# Reading a nanobody interface through its mutations

The target is the small subunit of glycerol dehydratase reactivation factor from Fusobacteriaceae: MDNRPNITLFCSDNIDREYINEILWGIEEEEIPYLLKIVPSKEVVKENYVSGTLEIGIGVLENGDALLTTRKYDKEYIQKANIFVEKNKLRDLGSNGARLVKGLPLR

The starting binder is a nanobody (VHH): QVQLQESGGGLVQAGGSLRLSCAASGRTSSIAAMGWFRKAPGKEREFVAAIIYAGGRIYYADSVKGRFAFSRDNAKNTVYLQMNSLKPEDTAVYYCVASRESRWGSIFTENVDYWGQGTQVTVSS

Here is the predicted structure of the unmutated complex.
Amino acid sequence: MDNRPNITLFCSDNIDREYINEILWGIEEEEIPYLLKIVPSKEVVKENYVSGTLEIGIGVLENGDALLTTRKYDKEYIQKANIFVEKNKLRDLGSNGARLVKGLPLR
Amino acid sequence: QVQLQESGGGLVQAGGSLRLSCAASGRTSSIAAMGWFRKAPGKEREFVAAIIYAGGRIYYADSVKGRFAFSRDNAKNTVYLQMNSLKPEDTAVYYCVASRESRWGSIFTENVDYWGQGTQVTVSS
Repeated sequence: MDNRPNITLFCSDNIDREYINEILWGIEEEEIPYLLKIVPSKEVVKENYVSGTLEIGIGVLENGDALLTTRKYDKEYIQKANIFVEKNKLRDLGSNGARLVKGLPLR
Repeated sequence: QVQLQESGGGLVQAGGSLRLSCAASGRTSSIAAMGWFRKAPGKEREFVAAIIYAGGRIYYADSVKGRFAFSRDNAKNTVYLQMNSLKPEDTAVYYCVASRESRWGSIFTENVDYWGQGTQVTVSS
């Protein structure tokens, strides 16, 4: 049984973890496994959260921007939402991460 | 840098109860999960229970389900392990652990970043 996550989320360690719950719940609602890592802000970079076999990742930067991307995407992010001022977009950002794993249309 | 301080270990008769506490200090905002491992003589370290902070999901080893209860006091960065119906087989050094990682649906077993010093629990016949 493969127990590896399909999505890795790196979150800057200055962020109160409760601010990202909506993102995680969006992923869980789509039933896709994830790994959350709390790291120093300098380590929240695309090459870390979409490295190796990790095709889809989310980075939550120290300024609160949550960035959804894939390893092969050639721009900085596919979708962005700020955890402080765009709270109503966070569930969809998480769900869209999971939908990318499944090959489903984004919301 | 997270420091973990356990308390509450001791000697108890079989069938008895004991409550372990673990207080986290330092850079606690980096903690994604906290839990307990134990080490009995002649055995490898064994997962006991953990909580992941996102969503508050609690996991137990099969050997302790229904007998041990894990809880958390967010205001004090403290976790507890209430151990009921203790058996001689529960005798071990119990370690508080914390990780900067957590997984949805996964057991917290391999990615321990911080270990406490351990507290001895001895269950006599």

The site spans a helical stretch of the target (R17 to E28), a strand (Y34 to I38) and nearby loop residues, including D13 and P33. The binder's CDR1 meets target D13 and R17, while CDR3 runs along the strand. Numbering is sequential along each chain, not an antibody scheme.

All structures and outcomes here are computed predictions, not laboratory measurements. Each candidate mutates the parent sequence, the best binder so far, which stays unless a replacement is stated.

## 1. A32L+R103T

A32 in CDR1 grazes target L36 and I38, and R103 in CDR3 rests against target L35. What follows from enlarging one and shortening the other?

The pair is predicted to be very harmful, and no reliable complex emerges. Crowding at 32 or lost packing at 103 could be responsible.

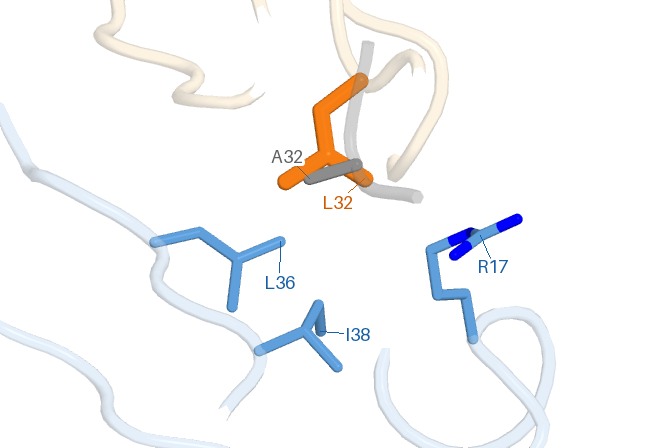
A32L near target R17, L36 and I38, with the old side chain gray, the new one orange and target residues blue. In every panel, a dashed line is a polar contact in that particular model; the text goes by what most predictions agree on, which may be fewer bonds.

## 2. R27K+I31M

In CDR1, R27 forms a salt bridge with target D13, and I31's backbone hydrogen-bonds to target R17. How do these conservative swaps fare?

They are predicted to strengthen binding, and the candidate becomes the parent sequence. M31 keeps the backbone bond, while K27 has no stable partner here. The contacts do not explain the gain.

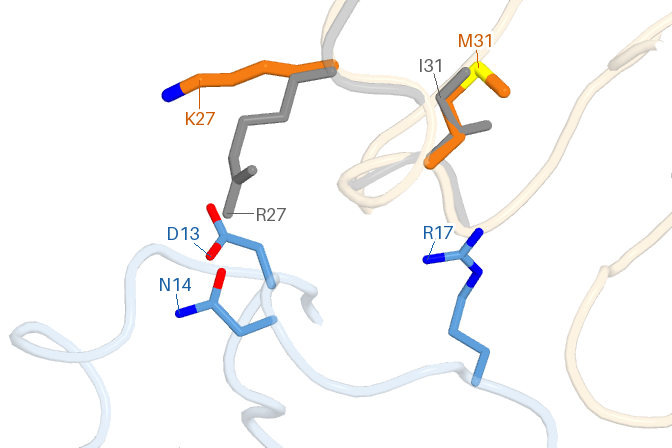
I31M and R27K beside target D13, N14 and R17.

## 3. G55Q+E101W

G55 in CDR2 makes a backbone hydrogen bond to target N21. E101 in CDR3 lies against target L35 and K37, forming a salt bridge with the lysine. What do larger residues do?

The candidate is predicted to bind much worse, with no dependable placement. Tryptophan cannot form that salt bridge, and glutamine may restrict the loop.

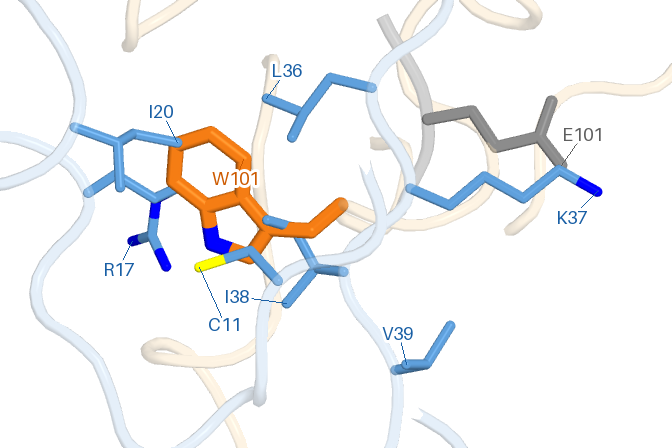
E101W overlaid on the parent's pose, near target L36, K37 and I38.

## 4. A32T

A32 lightly contacts target R17, L36 and I38. How does threonine compare?

This mutation alone is predicted to weaken binding sharply, leaving the docking uncertain. Together with the leucine candidate, it suggests little room beyond a methyl group.

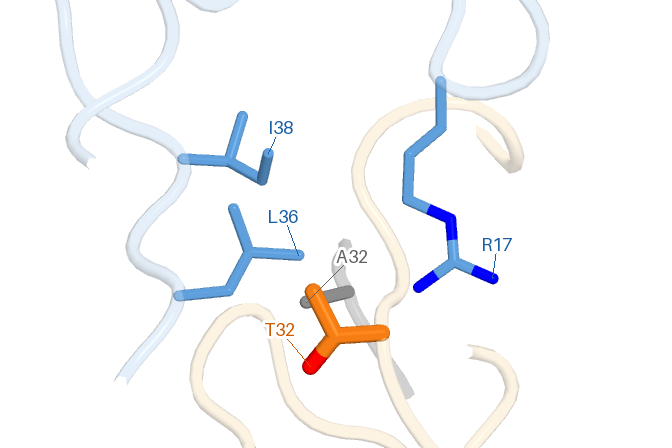
A32T beside target R17, L36 and I38.

## 5. S30H+S102L

S30 in CDR1 brushes target D13, R17 and I38, while S102 in CDR3 pairs backbones with target L36. What happens when both serines grow?

The change is predicted to be strongly harmful, and the binder finds no convincing position. Either side chain might disrupt the close approach to the strand.

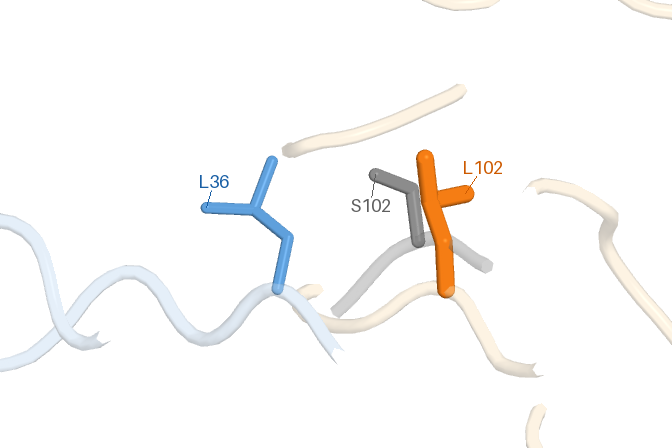
S102L next to target L36.

## 6. G55F+R100L

G55 bonds to target N21, and R100 in CDR3 pairs with target I38, both through backbone atoms. What is the effect of hydrophobic replacements?

Predicted binding is far weaker, with no trustworthy arrangement. Both candidates that replace G55 fare badly, hinting that glycine suits the spot, though neither isolates it.

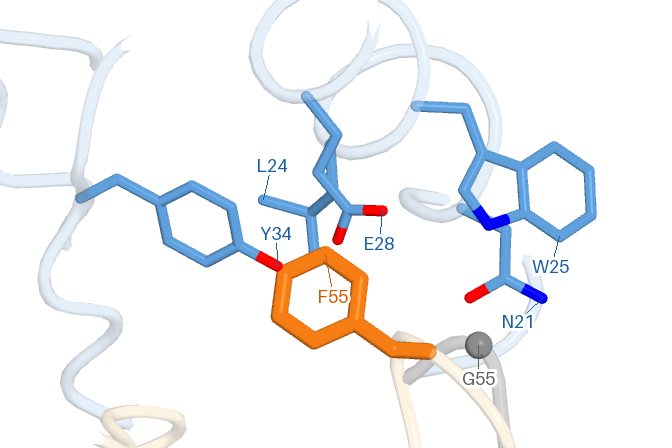
G55F overlaid on the parent's pose, near target N21, L24 and W25.

## 7. S29E

S29 in CDR1 hydrogen-bonds to the backbone of target D13, and its own backbone bonds to target R17. What does glutamate do here?

It is predicted to be very harmful, and no clear binding mode remains. Glutamate probably gives up serine's hydrogen bond while bringing negative charge near target D13.

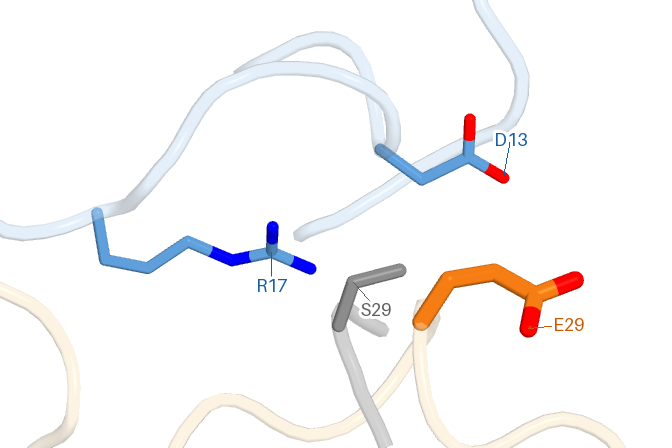
S29E beside target D13 and R17.

## 8. S102K

S102 shares a backbone hydrogen bond with target L36. How does lysine fare?

The candidate is predicted to bind far worse and lacks a credible docked structure. A long, charged chain may sit poorly among the nearby hydrophobic target residues.

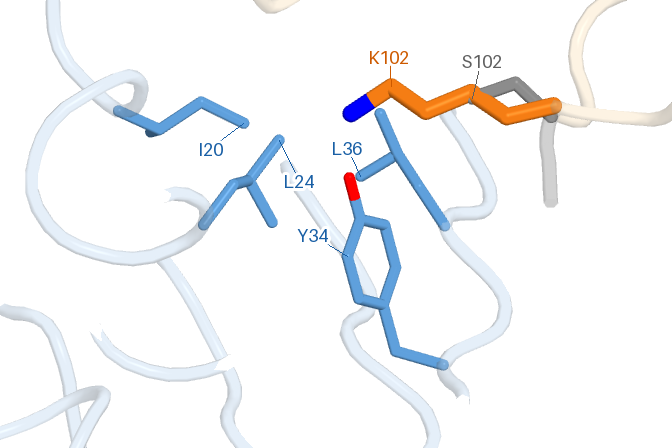
S102K overlaid on the parent's pose, near target I20, L24, Y34 and L36.

## 9. G105P

G105 in CDR3 has no lasting contact with the target. What does proline change?

It is predicted to strengthen binding greatly, giving a new parent sequence. P105 settles against target P33, and binder A54 gains contact with target R17 and I20. Proline's ring likely adds nonpolar surface and steadies the loop beside binder W104.

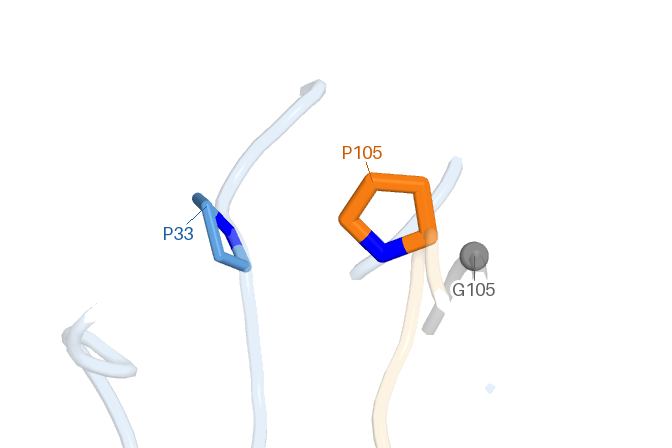
G105P next to target P33.

## 10. S29A+R57Y

S29 hydrogen-bonds to target D13's backbone, and R57 in CDR2 forms a salt bridge with target E28. How do alanine and tyrosine compare?

The pair is predicted to weaken binding. Y57 touches and hydrogen-bonds to target E28, but A29 loses its bond. Binder A32 and A54 also lose packing with target I38 and R17, respectively. The missing serine hydroxyl is one plausible cause.

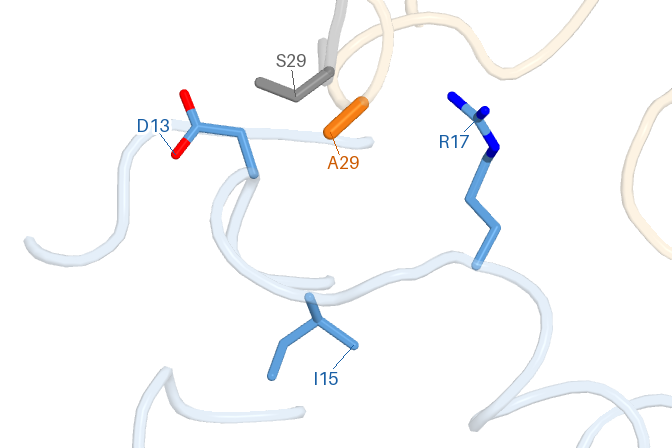
S29A near target D13, I15 and R17.

## 11. Y53F+E101D

Y53 in CDR2 leans on target R17, while E101 contacts target L35 and K37. What comes of trimming each?

The result is predicted to be much worse binding. D101 keeps its contacts, including the salt bridge, but F53 only skims target R17. Binder A32 loses packing with target I38, and binder W104 with target P33, suggesting that small changes shift the wider fit.

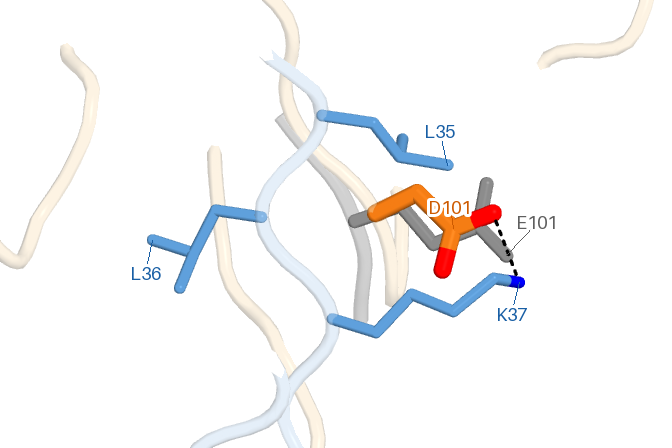
E101D beside target L35, L36 and K37.

## 12. Y53L+R57H

Y53 rests on target R17, and R57 pairs with the charge of target E28. What do leucine and histidine bring?

Together they are predicted to be helpful and enter the parent sequence. L53 still lies against target R17, although H57 loses the salt bridge and binder A32 its packing with target I38. That bridge seems dispensable, but the gain is unexplained.

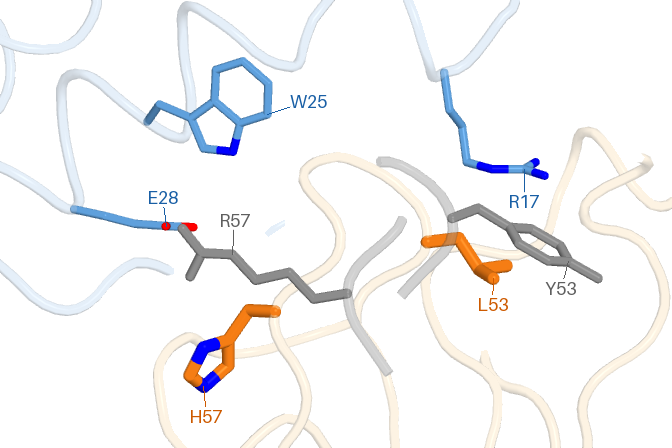
Y53L and R57H near target R17, W25 and E28.

## 13. S106E

S106 in CDR3 makes no consistent target contact. Does an acid here matter?

The candidate is predicted to bind better and becomes the parent sequence. E106 also stays clear of the target, while binder framework residue R72 now sits near the like-charged target R17. Neither observation accounts for the improvement.

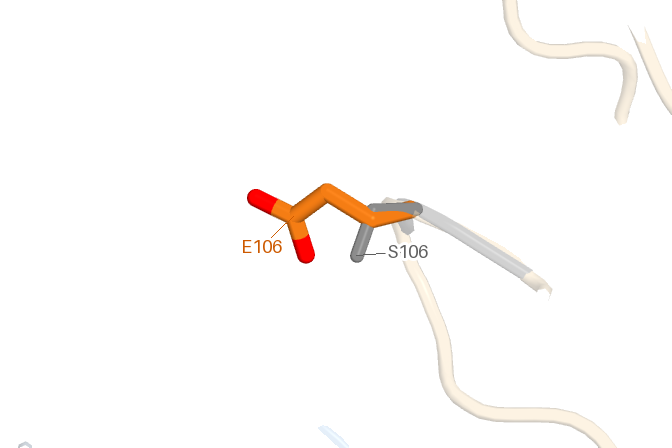
S106E, with no target residue close enough to be drawn.

## 14. R100F+W104K

R100 pairs backbones with target I38. W104 in CDR3 does so with target Y34, and also nestles against target E28 and E31 through Y34. How do these replacements fare?

They are predicted to be severely harmful, with no well-defined complex. Losing tryptophan's broad ring is a likely cause, though R100F may contribute.

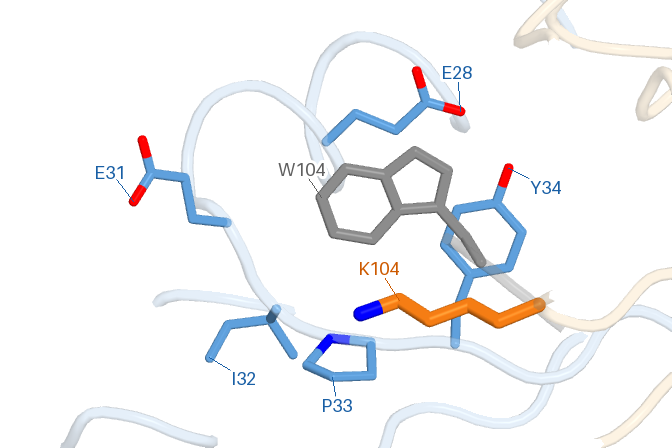
W104K overlaid on the parent's pose, near target E28, E31, I32, P33 and Y34.

## 15. R103P

R103 lies against target L35. What does proline do at this position?

It is predicted to weaken binding drastically, and the placement becomes unreliable. Proline may distort the backbone between binder S102 and W104, both bonded to the strand. Like threonine earlier, it also lacks arginine's long packing surface.

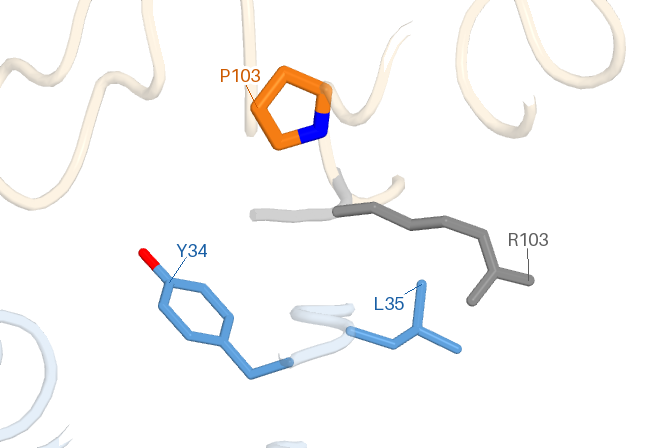
R103P overlaid on the parent's pose, beside target Y34 and L35.

## 16. L53E+W104D

L53 contacts target R17, and W104 covers the target patch around P33. What happens with two acids?

The candidate is predicted to bind much worse, even though binder H57 gains a hydrogen bond to target E28. E53 hardly reaches target R17. D104 retains its bond and packing with target Y34, but loses the rest and approaches the negative target E28. Lost packing and repulsion probably both count.

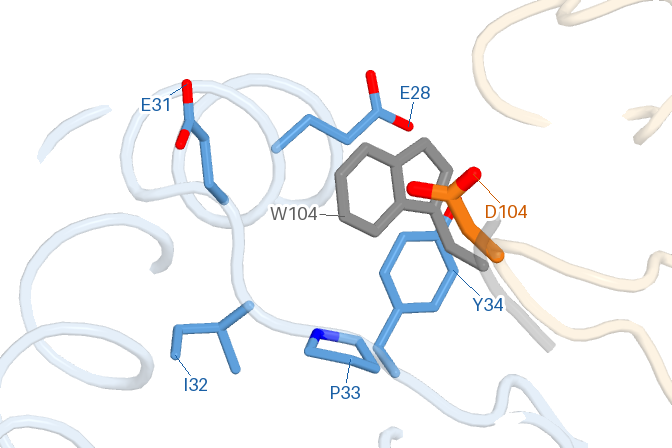
W104D near target E28, E31, I32, P33 and Y34.

## 17. M31I+S102R

M31 and S102 make backbone bonds to target R17 and L36, respectively. What follows from restoring isoleucine and adding arginine?

The pair is predicted to be very harmful. Both bonds persist, and R102 adds a salt bridge to target E28, a hydrogen bond to target Y34 and packing along the strand. However, binder I52 loses target Y34, and binder G55 its bond to target W25. Arginine may be displacing CDR2.

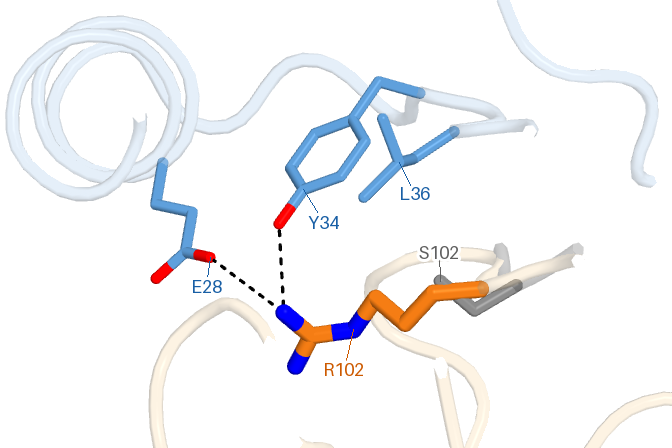
S102R beside target E28, Y34 and L36.

## 18. S29R+S102Y

S29 bonds to target D13 and R17, and S102 to target L36. How do arginine and tyrosine fare in their place?

They are predicted to weaken binding. R29 adds contacts with target N14, and Y102 hydrogen-bonds to target Y34 and presses against the strand. Yet binder I52, A54 and G55 lose contacts with target Y34, I20 and W25, respectively. Bulk at 102 again seems to cost CDR2 its fit.

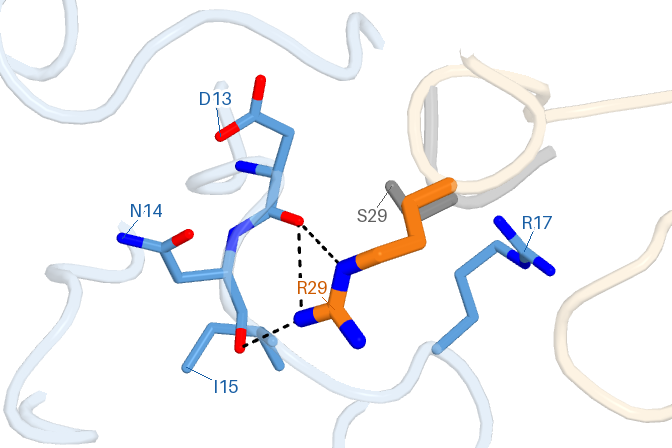
S29R near target D13, N14, I15 and R17.

## What this target wants

The best design carries R27K+I31M+Y53L+R57H+G105P+S106E and is predicted to bind far better than the start: QVQLQESGGGLVQAGGSLRLSCAASGKTSSMAAMGWFRKAPGKEREFVAAIILAGGHIYYADSVKGRFAFSRDNAKNTVYLQMNSLKPEDTAVYYCVASRESRWPEIFTENVDYWGQGTQVTVSS

In its confidently modelled interface, K27 does form a salt bridge with target D13.

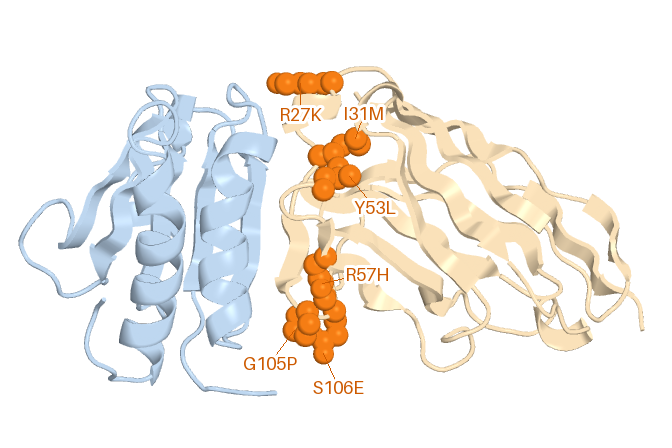
The final complex, with the target pale blue, the binder pale orange and side chains that differ from the start as orange spheres.

The predictions favor a CDR3 whose backbone pairs with the target strand through positions 100, 102 and 104. They favor serine at 102, long side chains at 101 and 103 against target L35, and tryptophan at 104 over the target patch around P33. Proline at 105 gives the clearest single gain, and glutamate at 106 helps for unclear reasons.

In CDR1, they favor serine at 29 for target D13, alanine at 32, and backbone bonds to target R17. In CDR2, I52 contacts target Y34, while nonpolar L53, small A54 and G55 fit the helix. Much of this evidence comes from paired mutations, so individual preferences remain tentative.

The predictions disfavor larger residues at 32, 55 and 102, acid at 29, proline at 103 and charge at 104. Extra contacts from one side chain can come with losses in a neighboring loop.